# Antibody edits against FlhF

The target was the bacterial flagellar biosynthesis regulator FlhF.

Target sequence: MFNNPLKAYQAVESATLDGRALEASLLIKSAARMAAVQQNWDAPEREAMLDESLRYNLRLWTVFQAEMANKDNPIPAEIKRNLLSLSAFVDKRTFEAISYPEPAKLDILIAINRNIAAGLQPVSNSAVAP

Starting Fv, numbered sequentially along each chain: VH: EVKLQQSGAELARPGTSVKLSCKASGYILGFYFMQWIKQRPGQGLEWIGAVLSAFDVLRFSQKFKGKATLTADKSSSTAYMQLSSLSSEDSAVYFCARSNPLSLGGGLYGLDYWGQGTSVTVSA VL: DIVMTQSQKFMSTSIGDRVSITCKASQNVGNNVAWYQQKPGQSPKLLIYSASTRYTGVPDRFIGSESGTDFTLTISNMQSEDLADYFCQQLYSWPRAFGAGTKLELK

Predicted complex (target, then binder):
Amino acid sequence: MFNNPLKAYQAVESATLDGRALEASLLIKSAARMAAVQQNWDAPEREAMLDESLRYNLRLWTVFQAEMANKDNPIPAEIKRNLLSLSAFVDKRTFEAISYPEPAKLDILIAINRNIAAGLQPVSNSAVAP
Amino acid sequence: EVKLQQSGAELARPGTSVKLSCKASGYILGFYFMQWIKQRPGQGLEWIGAVLSAFDVLRFSQKFKGKATLTADKSSSTAYMQLSSLSSEDSAVYFCARSNPLSLGGGLYGLDYWGQGTSVTVSA
Amino acid sequence: DIVMTQSQKFMSTSIGDRVSITCKASQNVGNNVAWYQQKPGQSPKLLIYSASTRYTGVPDRFIGSESGTDFTLTISNMQSEDLADYFCQQLYSWPRAFGAGTKLELK
């Protein structure tokens, strides 16, 4: 019988993030899912866990990409271009990690999510340098 | 071309349940919050809860925990709210409305698209 | 929970007037406030988000502003179609509470 520690973590994380930006919490949650795969690389379920964690991260970055394409989004055009470029890299690395799985390939995806999350605050701040 | 089409009026007896629907078109349902709002006749807007189904995020006002159940069906692009143990205080118009979950360092957008509302009447 | 207070339930005004509707947050919410207009029998419509940014298609006469925890929606040249209920909403935290609303009426 499987225990799902990520599901328990998700429930606690959601309950305790009142007053924080949702974007940051989703990025951190996705980073944690990928990190859990790294820490359990030899688990029998690793292929399924890897696929699920990478798809979750892609869904999140797909929403970012769609929002950056929204002309009504007030974010400066330079920041939009930088985030779109970063999204393209996430797509490319995700494909590479699926095709040729190595735990180290997740490092940069985890770091990207954590860095973007750190830049997201209730008061607007750029998370990505121009 | 974003549109939210809500189900028709409901007449229900006290103690029963009703399930309201909100069909979304012009975008991917689970990638945006679907929020639910109550408005009794002549009253203000009362926030019920929100679902971000692609990421399994649920939020509720404390008042509506146990009263409202929020779900979404990706294949039909429809969000649902079930109201249980109905009483006369549940008689209201219920709106679904969409919000962008992500601001990416900008301000949050609020509820940019609203359904037309569904009237629920609970009578003995 | 954050409470949004619209202290005036009703405001009487005349066509062409400058009208200001106020909303006070019970704690600091930054600029995370939206304003909605609702006409009888209709769904609310988004007017302002981020305290002062007009949503697409909203006339220039609708002006959002903030000072600390005080938020104001100003209509600079009131038109007959602006007679409606107006609601503020905080977007800083969950639950996303609304103010009780302010109804604009003709004198």
């Amino acid at each position: 019988m499987f225990n799902n520690p990520l599901k328990a973590y998700q429930a606690v994380e959601s309950a305790t993030l009142d007053g924080r930006a949702l974007e940051a919490s989703l990025l951190i949650k996705s980073a944690a899912r990928m990190a859990a795969v790294q820490q359990n690389w030899d688990a029998p379920e690793r292929e399924a866990m890897l696929d699920e964690s990478l798809r979750y991260n892609l869904r999140l970055w797909t929403v970012f990409q769609a929002e950056m394409a929204n002309k009504d989004n007030p974010i400066p055009a330079e920041i939009k271009r930088n985030l779109l470029s970063l999204s393209a890299f996430v797509d490319k690395r995700t494909f590479e990690a699926i095709s040729y799985p190595e735990p180290a390939k997740l490092d940069i995806l985890i770091a990207i999510n954590r860095n973007i999350a750190a830049g997201l605050q209730p008061v607007s701040n750029s998370a990505v340098a121009p | 071309e974003v549109k939210l089409q809500q189900s028709g009026a409901e007449l229900a007896r006290p103690g029963t349940s009703v399930k309201l629907s909100c069909k979304a078109s012009g975008y991917i349902l689970g990638f945006y919050f679907m929020q639910w709002i109550k408005q009794r006749p002549g009253q203000g807007l009362e926030w019920i809860g929100a679902v971000l189904s692609a990421f399994d995020v649920l939020r509720f006002s404390q008042k509506f925990k146990g009263k409202a159940t929020l779900t979404a069906d990706k294949s039909s692009s429809t969000a649902y709210m079930q109201l249980s143990s109905l009483s006369s205080e549940d008689s209201a118009v219920y709106f679904c409305a969409r919000s962008n979950p992500l601001s990416l360092g900008g301000g949050l957008y609020g509820l940019d698209y609203w359904g037309q509302g569904t009237s629920v009447t609970v009578s003995a | 929970d954050i409470v949004m207070t619209q202290s005036q339930k009703f405001m009487s005004t005349s066509i062409g007037d400058r009208v200001s509707i106020t909303c006070k947050a019970s704690q600091n919410v930054g600029n995370n406030v939206a304003w909605y207009q609702q006409k009888p029998g209709q769904s609310p419509k988004l007017l302002i988000y981020s305290a002062s940014t007009r949503y697409t298609g909203v006339p220039d006469r609708f002006i959002g502003s903030e000072s600390g925890t005080d938020f104001t929606l100003t209509i600079s040249n009131m038109q007959s179609e602006d007679l409606a209920d107006y609601f503020c909403q905080q977007l800083y935290s969950w639950p996303r509470a609304f103010g009780a609303g302010t109804k604009l009426e003709l004198k």

However plausible they look, the structures and binding effects here were all computed, not measured.

## CDR-H2 and CDR-H1

The first mutant, VH L52->S/V57->Y, was predicted to weaken binding. It replaced two aliphatic side chains with more polar ones, but neither it nor the starting Fv could be placed reliably on FlhF, so contacts offered no explanation.

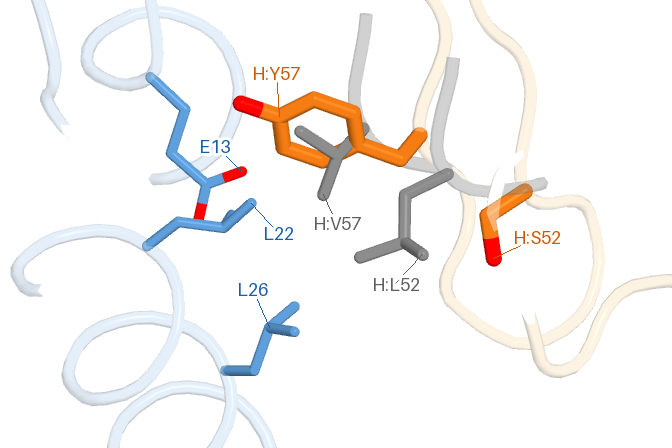
VH L52->S/V57->Y near target E13, L22 and L26, with old side chains gray, new ones orange and target residues blue. The close-ups each come from a single predicted structure, whose polar contacts are dashed; only those that persist from model to model count as bonds in the text.

Predicted affinity was also lower for VH F33->L/L52->I. Both positions stayed hydrophobic, and without a dependable binding mode the cause remained unclear.

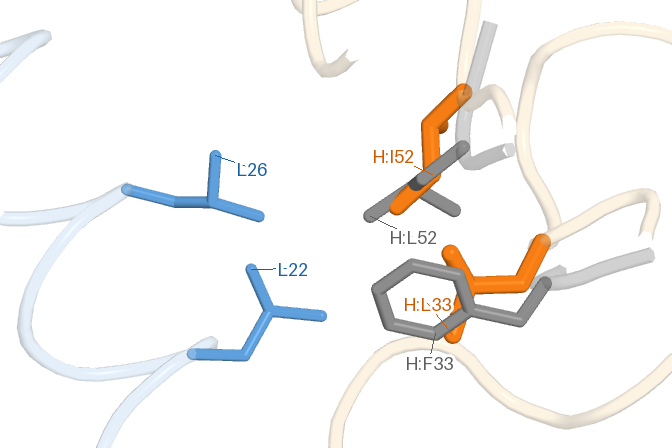
VH F33->L/L52->I beside target L22 and L26.

## The CDR-H3 loop

VH G105->E/G106->K was computed to be unfavorable. Two flexible glycines became charged residues, again with no trustworthy interface to interpret.

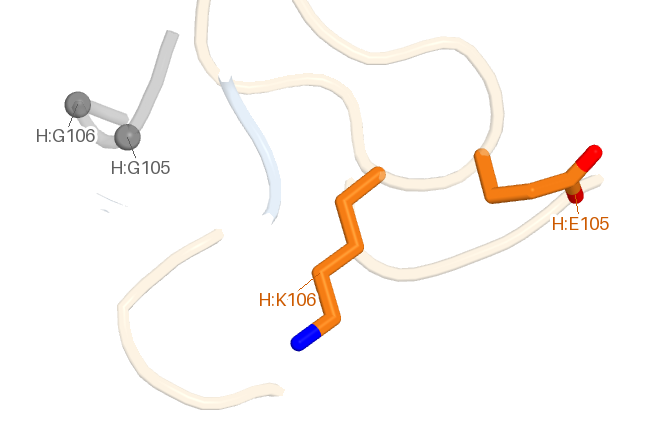
VH G105->E/G106->K, with no target residue close enough to draw.

With VH L102->P/L108->K, computed binding went up sharply, and this mutant became the baseline. A well-defined complex emerged, with VH P102 against target E23 and L26, and VH K108 grazing target D18 and G19. Proline may have stiffened the loop into a suitable shape, while lysine may have suited the nearby acid. Neither edit was tested alone.

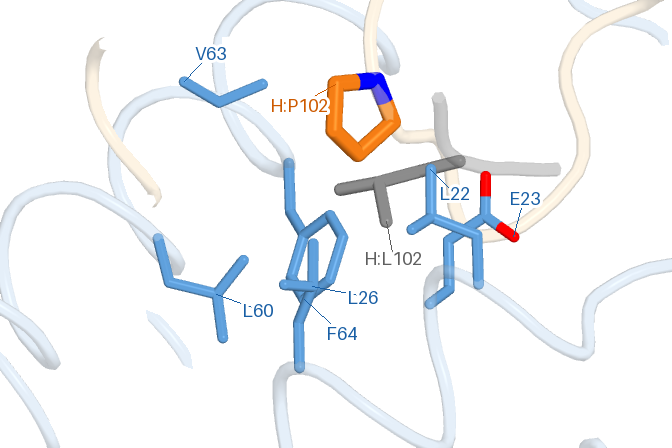
VH L102->P among target L22, E23, L26, L60, V63 and F64.

VH P102->L/Y109->S was expected to reduce affinity greatly. The leucine kept proline's partners and added target F64, while serine lost tyrosine's faint contacts with target E67 and N70. The Fv shifted, gaining contacts through VH L104 but losing a backbone hydrogen bond between VH F55 and target Y56. This fitted a shaping role for proline, although the serine could share the blame.

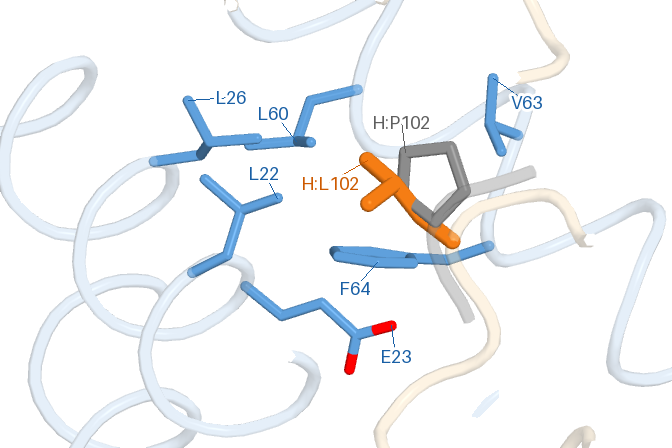
VH P102->L facing target L22, E23, L26, L60, V63 and F64.

## CDR-H2, the CDR-H3 tip and CDR-L3

Predicted affinity was far lower for VH F55->V/D56->I, which had no reliable placement. In the baseline, VH F55 nestled among target L26, Y56, R59, L60 and V63, a patch probably too broad for valine to cover. VH D56 lay at the edge of target K29 and R33, so isoleucine also removed a complementary charge.

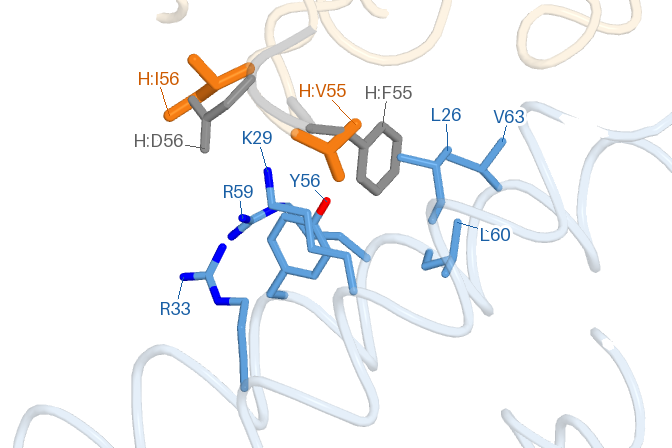
VH F55->V/D56->I overlaid on the baseline complex, with target L26, K29, R33, Y56, R59, L60 and V63.

Combining VH S103->E with VL Y92->F was predicted to weaken binding severely. VH S103 had made a backbone hydrogen bond to target E23 and rested against target E67, while VL Y92 leaned on target D18. The mutant lost its defined binding mode. Repulsion from the two target glutamates was a plausible cause, though the missing tyrosine hydroxyl may have contributed.

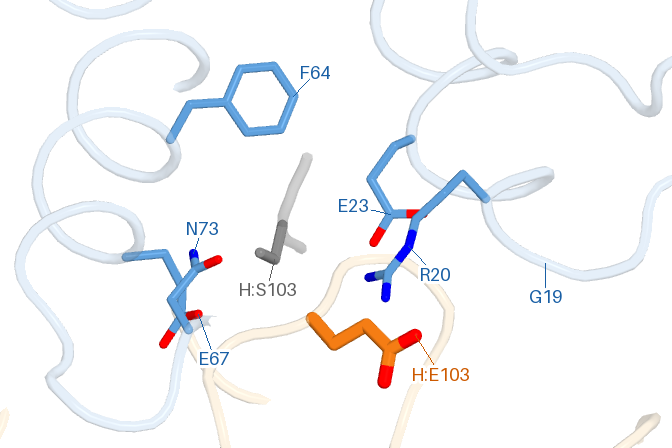
VH S103->E overlaid on the baseline complex, with target R20, E23, F64 and E67.

Computed binding went down steeply for VH P101->F/S103->T/G106->Y. VH F101 reached target E23, L26 and F64, and VH Y106 hydrogen-bonded to target Y9. However, the Fv moved, and backbone hydrogen bonds from VH position 103 to target E23 and from VH F55 to target Y56 disappeared. The added bulk apparently bought new contacts at the expense of the existing fit.

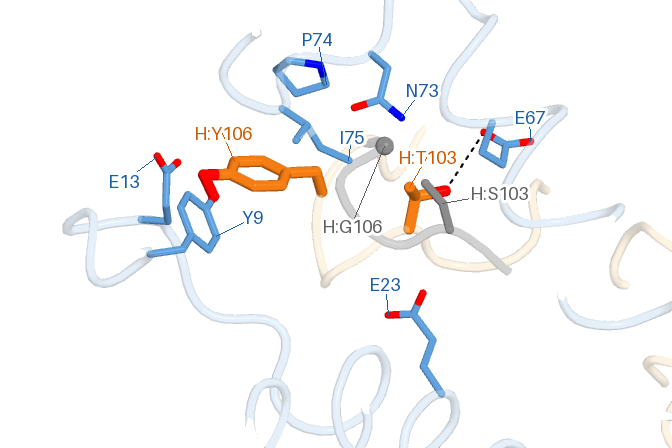
VH S103->T/G106->Y near target Y9, E23, E67, P74 and I75.

VH L52->Y/G105->R plus VL Y92->H was computed to be highly unfavorable. VH L52 had only brushed target L22 and L26, VH G105 had skirted target R20 and N73 to I75, and VL Y92 had contacted target D18. Crowding was possible, but no convincing complex remained to show it.

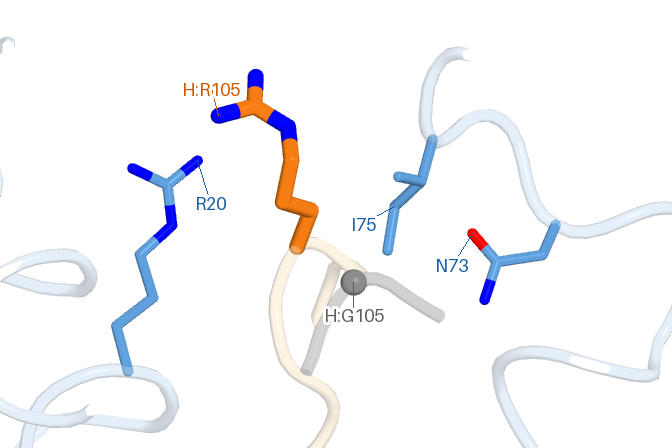
VH G105->R beside target R20, N73 and I75.

VH F55->W/G105->R was expected to reduce affinity. Tryptophan covered the same patch as phenylalanine but lost the backbone hydrogen bond to target Y56. Arginine was accommodated here, forming hydrogen bonds with target R20 and D72. Those gains perhaps failed to offset a poorer seat for the larger ring or the loss of glycine's flexibility.

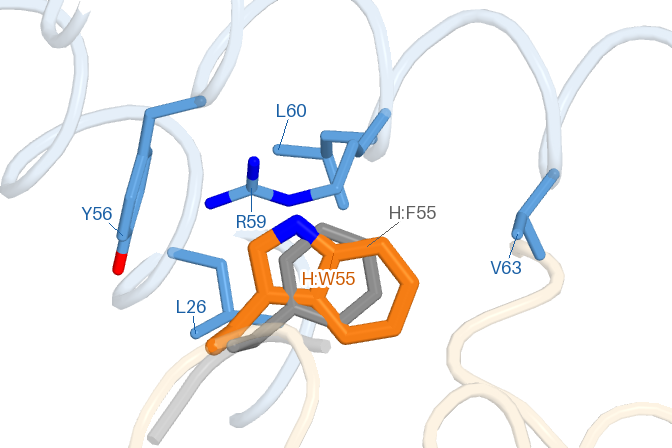
VH F55->W against target L26, Y56, R59, L60 and V63.

For VH S103->V/G106->T with VL Y92->Q, predicted affinity was much lower. The original residues had contacted target E23 and E67, R20, and D18, respectively, whereas the mutant could not be positioned with confidence. Two beta-branched residues may have strained the loop tip, but the loss of the VL ring could not be separated from that effect.

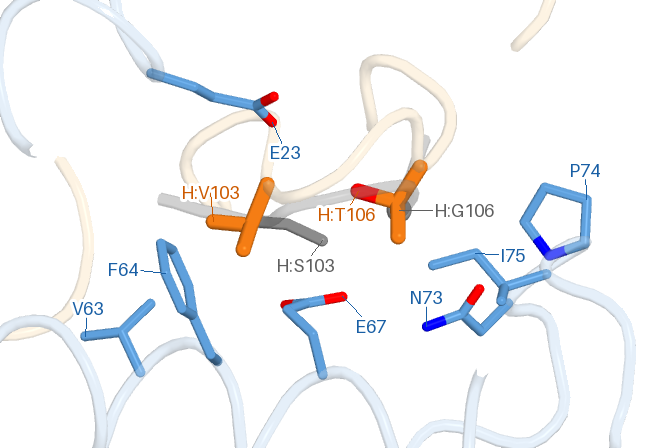
VH S103->V/G106->T overlaid on the baseline complex, with target E23, F64, E67, N73 and P74.

## Around the rim of the VH interface

VH F33->L/A54->D was predicted to strengthen binding, and both edits joined the baseline. VH L33 still packed against target L22, and VH D54 retained the backbone hydrogen bond to target R59, whose positive charge plausibly suited aspartate. Nearby, VH D56 gained a salt bridge to target R33 and a backbone hydrogen bond to target K29, while VH L104 reached target W61. VH F33->L had earlier appeared in an unfavorable pair, so its own value stayed uncertain.

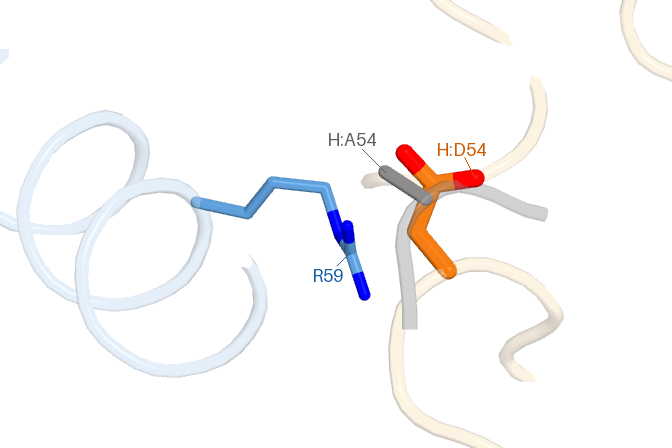
VH A54->D next to target R59.

Computed binding went down with VH R59->F/G106->D. Phenylalanine found target V12 and L17, where arginine had lacked a steady partner. But VH position 106 lost the backbone hydrogen bond it had by then formed with target R20, and the Fv shifted. Glycine's backbone freedom may have mattered more than placing an acid near that arginine.

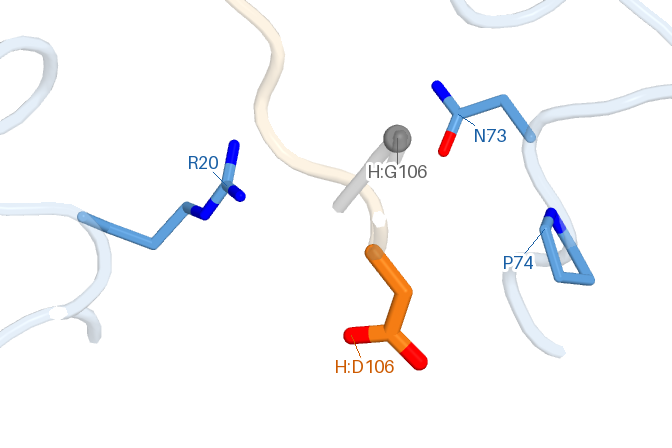
VH G106->D near target R20, N73 and P74.

VH L29->F/F31->N left predicted affinity essentially unchanged and was not kept. VH position 29 had no persistent target contact with either side chain, and VH N31 met target V63 as phenylalanine had, suggesting that ring was dispensable.

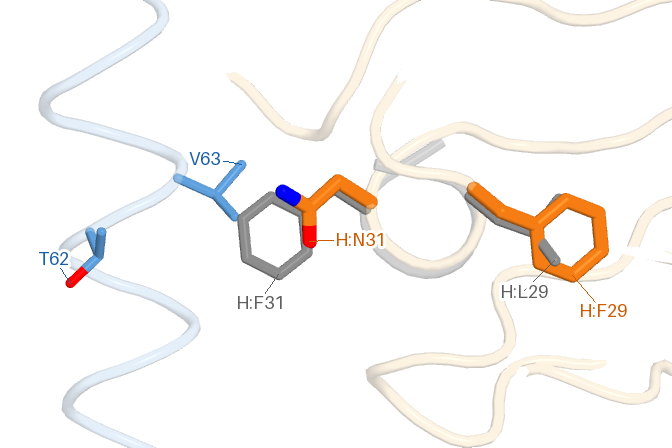
VH L29->F/F31->N with target T62 and V63.

VH F31->N/Y32->R/G107->T was expected to enhance affinity and became the baseline. Where glycine had only skimmed target R20 and P74, VH T107 hydrogen-bonded to the backbone of target D72. New hydrogen bonds also linked VH S103 to target R20 and VH Y109 to target D72, although the VH D56 salt bridge was lost. VH N31 hardly reached target V63, and VH position 32 still had no steady contact. The CDR-H3 network therefore seemed the likeliest explanation, though no mutant isolated it.

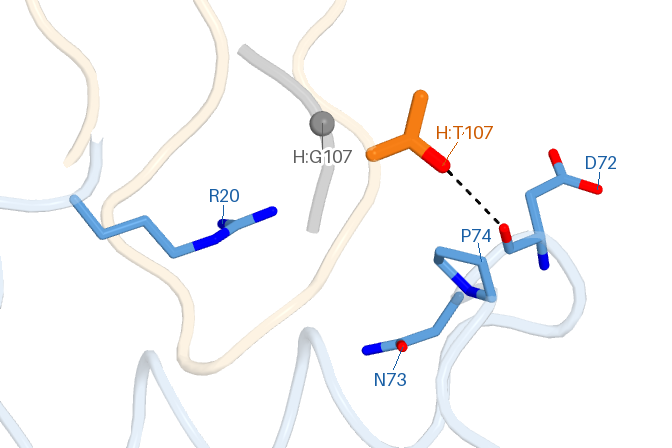
VH G107->T among target R20, D72, N73 and P74.

## The whole interface

The best design overall carried VH F31->N/Y32->R/F33->L/A54->D/L102->P/G107->T/L108->K with VL unchanged, and its predicted affinity was far higher than that of the starting Fv.

Final sequence: VH: EVKLQQSGAELARPGTSVKLSCKASGYILGNRLMQWIKQRPGQGLEWIGAVLSDFDVLRFSQKFKGKATLTADKSSSTAYMQLSSLSSEDSAVYFCARSNPPSLGGTKYGLDYWGQGTSVTVSA VL: DIVMTQSQKFMSTSIGDRVSITCKASQNVGNNVAWYQQKPGQSPKLLIYSASTRYTGVPDRFIGSESGTDFTLTISNMQSEDLADYFCQQLYSWPRAFGAGTKLELK

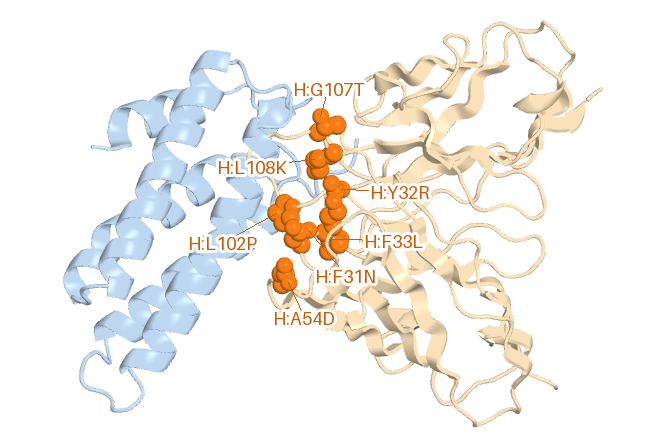
The final complex, with FlhF pale blue, the Fv pale orange and side chains differing from the start as orange spheres.

The predictions favored hydrophobic packing on the FlhF helices. VH F55 supplied an aromatic ring for the patch around target L26, L60 and V63, with a compact proline at VH 102 against target E23 and L26. VH L104, which was never edited, lay against target Y9, W61, F64 and I116, while VH L33, VH V57 and VL W94 surrounded target L22.

Around that core, they favored polar partners: aspartate at VH 54 near target R59, a small serine at VH 103 by target R20 and E23, hydroxyl-bearing residues at VH 107 and 109 for target D72, lysine at VH 108 for the backbone of target G19, and tyrosine at VL 92 for target D18.

Although always judged in combination, the edits to avoid were resizing VH F55, enlarging or charging VH S103, and replacing VH P102, VH G105, VH G106 or VL Y92. Extra contacts were not predicted to help when they came with a shift of the Fv on its site.